# Fitting a helical minibinder to a PhoT family protein

A phenylalanine juts from a helix of the target, offering a broad nonpolar surface beside a leucine and an alanine. The target is a phosphate ABC transporter substrate-binding protein (PhoT family) from Roseateles, possibly a single domain of it, and its partner is an 83-residue minibinder.

Target sequence: MRRRPLLLLLPALLALARESQAKDGELFVVVHSANPLRSISKKELIALYTGRSRQFPDGSLAEPLDQPRDSLLREAFYANLTGMDLAQINSYWARLLFTGRVQAPQALADDAALLAELKRNRRAIAYLSREPGEGDLRVLMILGRSS

Starting binder: SLILIVIEKLLKLKVIAKELAKILEKMENTTKKLQKLEKENPDDPEVKKYKKELEEDFKEYEEKDKIYQEIKKEYDKYKKKLQ

Here is the predicted structure of the unmutated complex.
Amino acid sequence: MRRRPLLLLLPALLALARESQAKDGELFVVVHSANPLRSISKKELIALYTGRSRQFPDGSLAEPLDQPRDSLLREAFYANLTGMDLAQINSYWARLLFTGRVQAPQALADDAALLAELKRNRRAIAYLSREPGEGDLRVLMILGRSS
Amino acid sequence: SLILIVIEKLLKLKVIAKELAKILEKMENTTKKLQKLEKENPDDPEVKKYKKELEEDFKEYEEKDKIYQEIKKEYDKYKKKLQ
């Protein structure tokens, strides 16, 4: 019984540390290098990730990709973009999905899955925890720490 | 102890957050199926089925989110006392 509180303490301390660290990291907004888009404003990015637009600024179809729904990276991304925490953005999407009028950004399992989709799909846009080292991807924007 | 209370609430929040994420993912998939079906065959009886699924899932989401928010308020309160 006494070892149960100690076992719970370590995972909880790790979670608390990860919560702080995720808010301090940089996020790299990335598209395929063949995508003609060279830059994107924060306002335009918000529109894509909240479902207000399905188009890049040039009018072409955009496919926004997301980190897992419960990830710290996703929380940091939306906090920087909208000021919403994880619960707020999830509640926002639950209400919109209930109406049946919009689709949420497609969640993928991790950075490796996002990189693979970015390489395959010229319309995809994603945010990553590390700068991609590959020449077939382009960084459009670097988002700083949480607000 | 305050530390054990904070840990307990954090673990509960993590569990509920995963449940909420799972419901949200299910709703996303149902909405995709509904939108495709309404475009292709709006009179298909499965249109009503998918709409009912969304209503039930959203109701479950709201119920669990309420519990999440109550625990979150307590968690934030006790976490502040540690700092």

That phenylalanine is target F98. Both binder helices lie against the target helix carrying it, while the first also reaches the target loops around R69 and Q103. All structures and effects here come from comparing computed models, with nothing measured. Substitutions are always in the binder, and each mutant builds on the running best, initially the starting design.

## 1. Q35→R + L54→F + F58→Y

Binder Q35 hydrogen-bonds to target Q103 and the G100 and V102 backbone. L54 grazes target L97 and F98, while F58 rests on target A94, R95 and F98.

Here's what the trio does to this binder: it raises predicted affinity, and becomes the running best. R35 lies against target Q103, F54 meets L97 and F98 more fully, and Y58 keeps its predecessor's partners. Extra nonpolar contact may help, but no substitution is isolated.

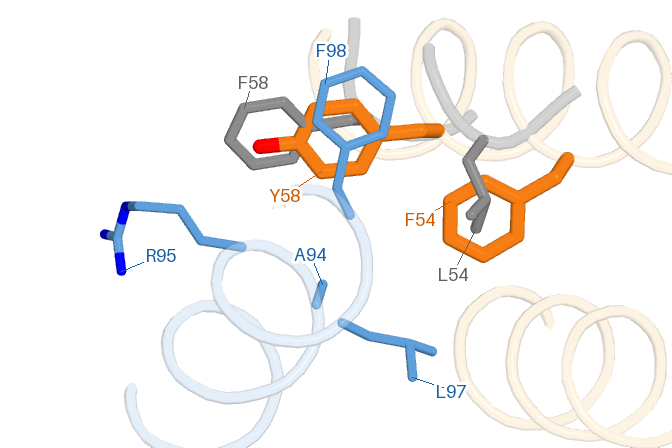
F58→Y and L54→F near target A94, R95, L97 and F98, with old side chains gray, new ones orange and target residues blue. These views use one predicted model apiece and draw its polar contacts as dashes; the text counts only contacts that most of the models share.

## 2. T31→V

Binder T31 sits against target L97.

Variant T31→V is predicted to be strongly affinity-enhancing, and is carried forward. V31 touches target L97 and R101, and R101 gains a backbone hydrogen bond from binder R35 and a salt bridge with binder E38, though it also nears the like-charged binder K51. Valine replaces threonine's hydroxyl with a methyl, which probably suits the leucine neighbor better.

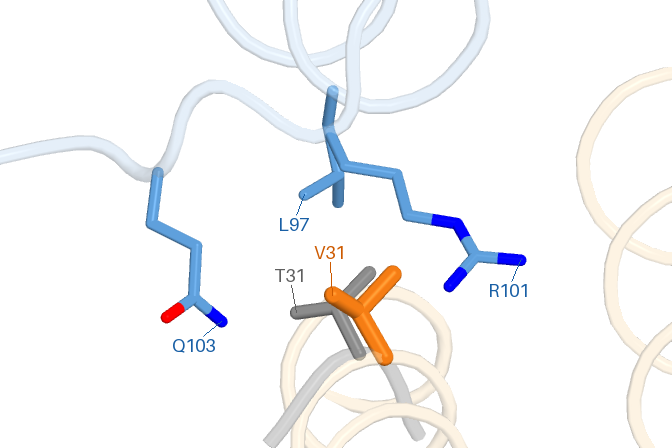
T31→V beside target L97, R101 and Q103.

## 3. E28→F

Binder E28 forms a salt bridge with target R69, touches L97 and makes a backbone hydrogen bond with Q103.

Relative to the running best, E28→F makes the modelled interaction much weaker, so it is dropped. F28 lies against target R69, L97 and A104, and binder L24 loses target W93. Giving up the glutamate's polar contacts may be costly in this setting, even though binder E25 takes over pairing with R69.

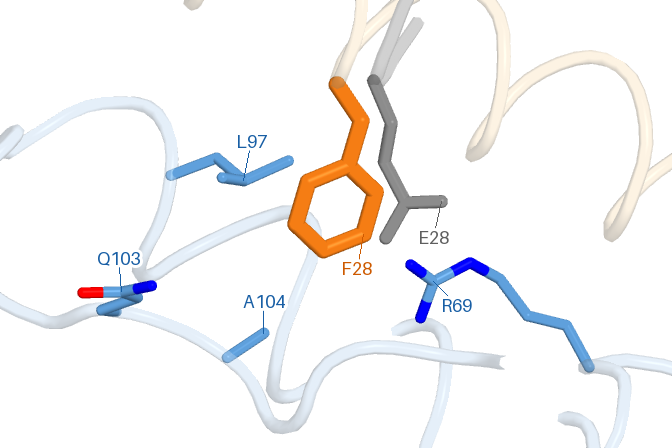
E28→F among target R69, L97, Q103 and A104.

## 4. A17→M + E28→F + F54→L

Binder A17 has no stable partner, E28 engages target R69, L97 and Q103, and F54 covers target L97 and F98.

Predicted affinity following these substitutions increases, giving a new running best. M17 reaches target D70, L86 and A87, while L54 makes only glancing contact. F28 now lies along target Q103, A104 and Q106, keeping the backbone hydrogen bond. Binder K18 and E25 form salt bridges with target D70 and R69, respectively. Since E28→F alone fares badly, its companions apparently compensate or let the ring settle differently.

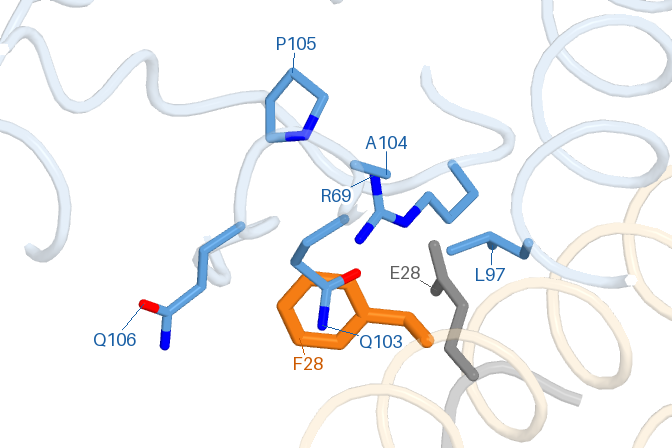
E28→F with target R69, L97 and the Q103 to Q106 loop.

## 5. K14→T + M17→K + R35→Y

Binder K14 brushes target L72, and M17 contacts target D70, L86 and A87. R35 hydrogen-bonds to the target R101 backbone, near the like-charged target R54.

Introducing these substitutions lowers predicted affinity, and they are discarded. T14 has no lasting contact, K17 only skims target E75 and L86, and Y35 leans on target Q103. Losing methionine's packing or arginine's hydrogen bond could each contribute.

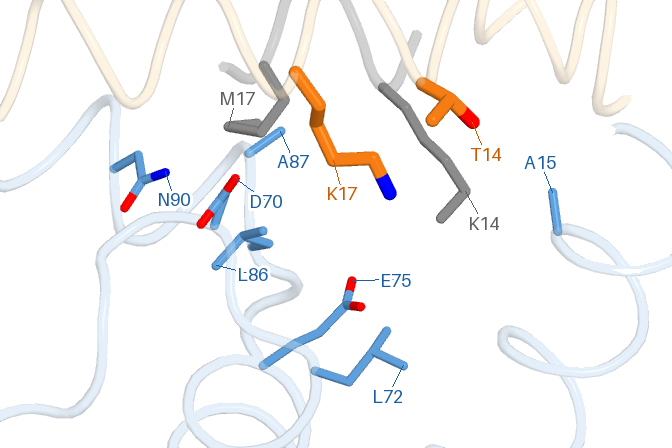
M17→K and K14→T near target D70, L72, E75, L86 and A87.

## 6. Y58→F

Binder Y58 rests on target A94, R95 and F98.

Checked computationally, Y58→F looks like a wash, so tyrosine stays. F58 keeps the same partners, suggesting that the hydroxyl adds little.

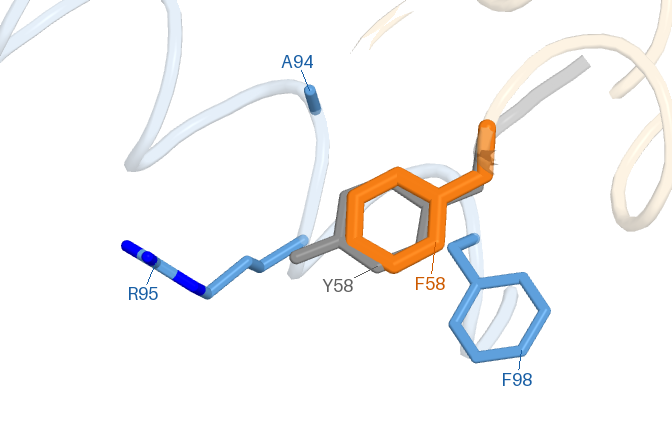
Y58→F against target A94, R95 and F98.

## 7. K14→W + F28→W + V31→H

Binder K14 grazes target L72, F28 lines target Q103, A104 and Q106, and V31 touches target L97, G100 and Q103.

Here's what this set does: it leaves predicted affinity about unchanged, and is not kept. W14 reaches target L14 and R18, W28 hydrogen-bonds to the target A104 backbone, and H31 to target Q103. Binder L24 loses target L97, and binder Y61 its bond to target N90, so gains and losses may cancel.

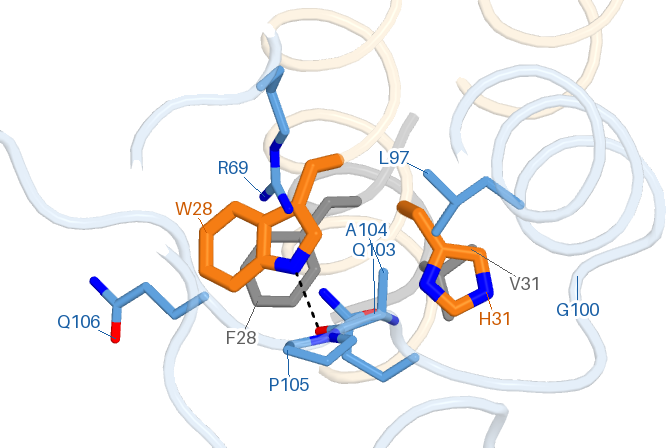
F28→W and V31→H near target L97, G100, Q103, A104 and Q106.

## 8. L4→A + L34→P + Y58→T

Binder L4 touches target L8, L34 just reaches target G100, and Y58 spans target A94, R95 and F98.

This variant is predicted to be strongly affinity-lowering, and is set aside. A4 and P34 make no consistent contact, and T58 retains only target F98. Proline lacks the backbone hydrogen that a helix needs and may distort the first helix, while the shorter side chains probably sacrifice packing.

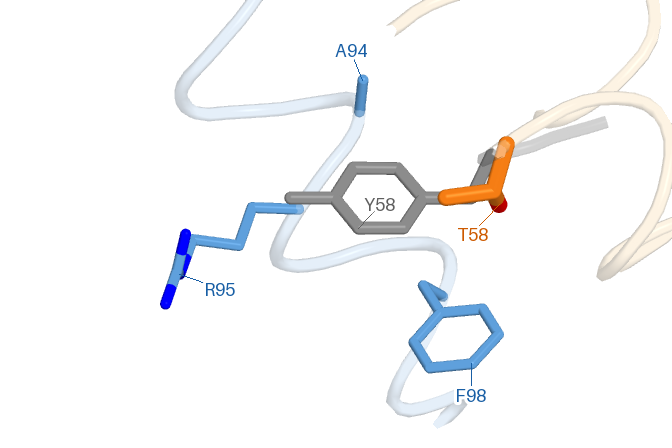
Y58→T beside target A94, R95 and F98.

## 9. K18→E + L24→Q + Q69→E

Binder K18 pairs with target D70, L24 nestles among target R69, N90, W93, A94 and L97, and binder Q69 skims target A87.

Relative to the running best, the modelled interaction is much weaker, and the mutant is dropped. E18 puts a negative charge beside target D70. Q24 hydrogen-bonds to the target N90 backbone but leaves W93, A94 and L97, while E69 remains peripheral. Charge repulsion and a polar group in a nonpolar hollow are both plausible causes.

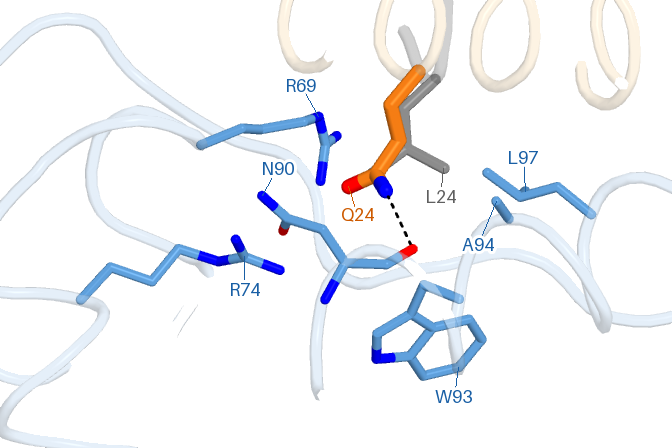
L24→Q among target R69, N90, W93, A94 and L97.

## 10. Y58→M

The ring of binder Y58 covers target A94, R95 and F98.

Predicted affinity following Y58→M is roughly maintained, and the running best stands. M58 reaches the same residues, so a long nonpolar side chain seems sufficient even without a ring.

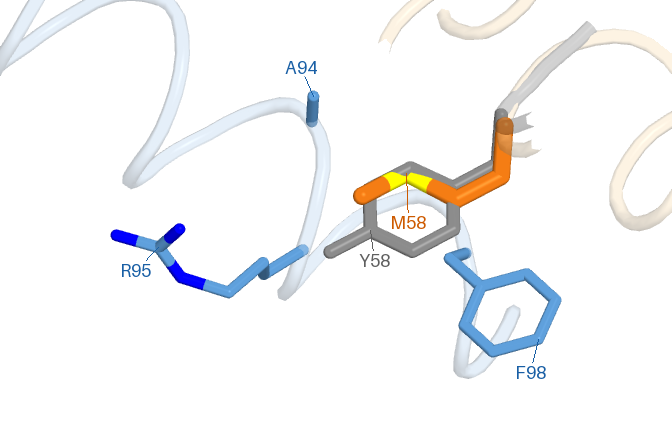
Y58→M against target A94, R95 and F98.

## 11. Q69→M

Binder Q69 makes only slight contact with target A87.

Introducing Q69→M keeps expected affinity about level, and is not adopted. M69 finds no regular partner, suggesting that this position lies at the fringe of the interface.

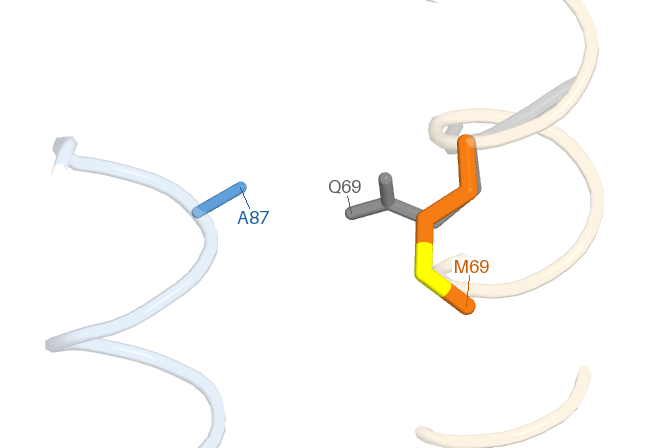
Q69→M near target A87.

## 12. E55→K

Binder E55 lies against target F98.

Checked computationally, E55→K looks like neither an upgrade nor a downgrade, so glutamate stays. K55 still touches target F98, though binder V31 loses target G100. The ring probably meets the side chain's carbon stem, making the terminal charge unimportant.

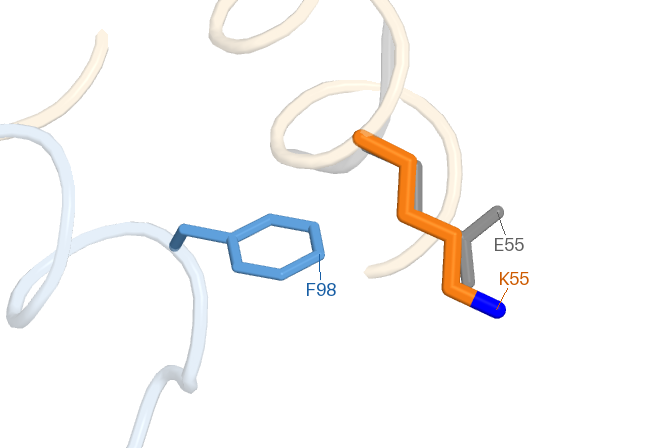
E55→K beside target F98.

## 13. M17→K + Y58→F + K79→Q

Binder M17 contacts target D70, L86 and A87, Y58 covers the target F98 patch, and K79 forms a salt bridge with target E19.

Here's what the combination does: it lowers predicted affinity, and is discarded. K17 retains only target L86, F58 keeps its partners, and Q79 loses the salt bridge. Because Y58→F alone is neutral, the cost more likely lies at position 17 or 79.

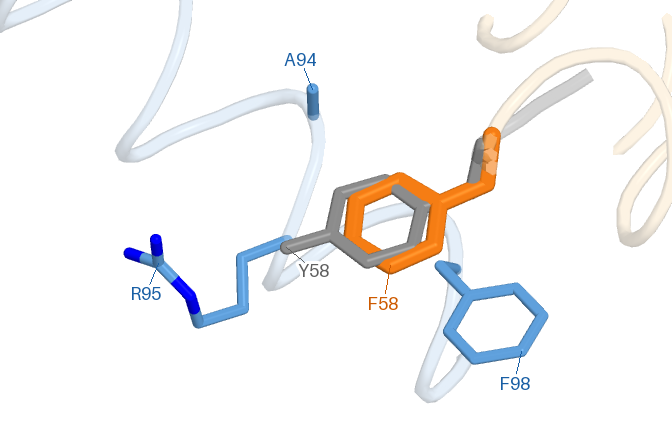
Y58→F with target A94, R95 and F98.

## 14. L10→N + F28→N + E55→F

Binder L10 touches target A15, F28 lines the target Q103 loop, and E55 meets target F98.

This variant is predicted to be affinity-preserving, leaving the running best in place. N10 disengages, N28 touches target L97 and hydrogen-bonds to the A104 backbone, and F55 stays on target F98. A ring at position 28 therefore seems dispensable, although compensation among the substitutions is possible.

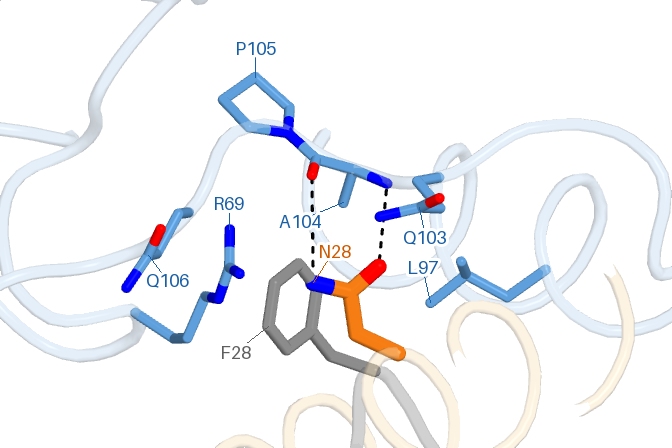
F28→N near target L97, Q103, A104 and Q106.

## 15. M17→K + L54→F + Y58→F

Binder M17 sits on target D70, L86 and A87. L54 brushes target L97, F98 and G100, and Y58 covers target A94, R95 and F98.

Relative to the running best, the predicted interaction is far weaker, so none is kept. The binder shifts on the target: K17 pairs with target E75, F54 touches F98, F58 retains only R95, and binder K18 loses target D70. The new lysine may favor a poorer placement, but the contacts cannot establish what drives the shift.

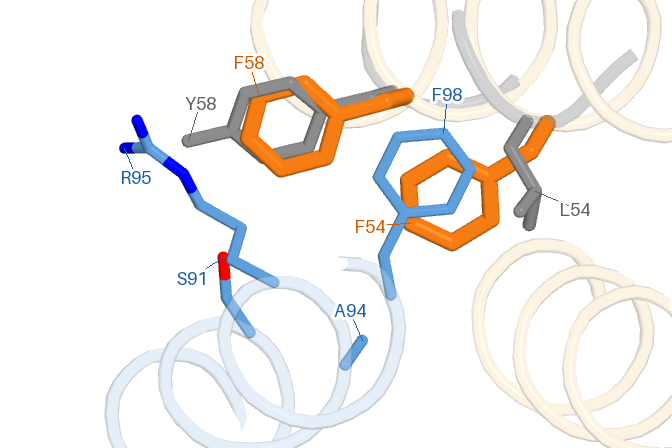
Y58→F and L54→F near target S91, A94, R95 and F98, with the old binder laid onto the new pose.

## 16. M17→R + K18→E + Y61→L

Binder M17 contacts target D70, L86 and A87, and K18 pairs with D70. Binder Y61 lies over target N90, S91 and A94, hydrogen-bonding to the N90 and S91 backbone.

Predicted affinity following these substitutions decreases sharply, and the mutant is dropped. R17 retains only target L86, E18 faces the like-charged target D70, and L61 keeps only target A94. Repulsion, reduced packing and lost hydrogen bonds may all contribute.

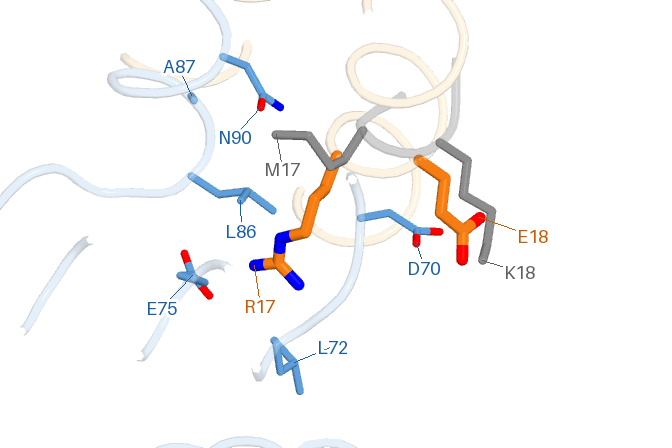
M17→R and K18→E near target D70, E75, L86 and A87.

## The resulting binder and what the target favors

The overall best is mutant 4, predicted to bind far better than the start. It carries A17→M + E28→F + T31→V + Q35→R + F58→Y, with position 54 back to leucine.

Final sequence: SLILIVIEKLLKLKVIMKELAKILEKMFNTVKKLRKLEKENPDDPEVKKYKKELEEDYKEYEEKDKIYQEIKKEYDKYKKKLQ

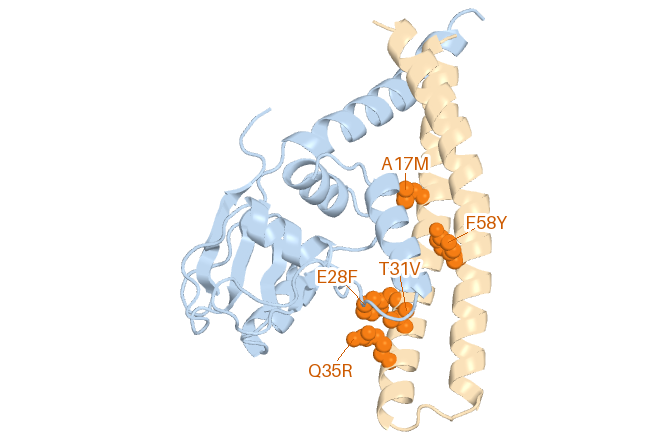
The whole final complex, with the target pale blue, the binder pale orange and side chains that differ from the start as orange spheres.

The predictions favor a nonpolar binder face against target W93, A94, L97 and F98, built from L24, M27, V31 and a large side chain at 58, where tyrosine, phenylalanine and methionine serve similarly. Valine over threonine at 31 is the clearest single gain, although histidine is tolerated in combination.

Around that core, they favor binder M17 against target L86 and A87, a positive K18 opposite target D70, and Y61 bonding to the target backbone, all inferred from combined substitutions. Binder E25 supplies a negative partner for target R69, but is never varied. Binder positions 55 and 69 appear permissive, while 28 depends on its surroundings.

The models disfavor designs with a positive charge at binder position 17, a negative one at 18, a polar residue at 24, or a helix proline together with shortened contact side chains.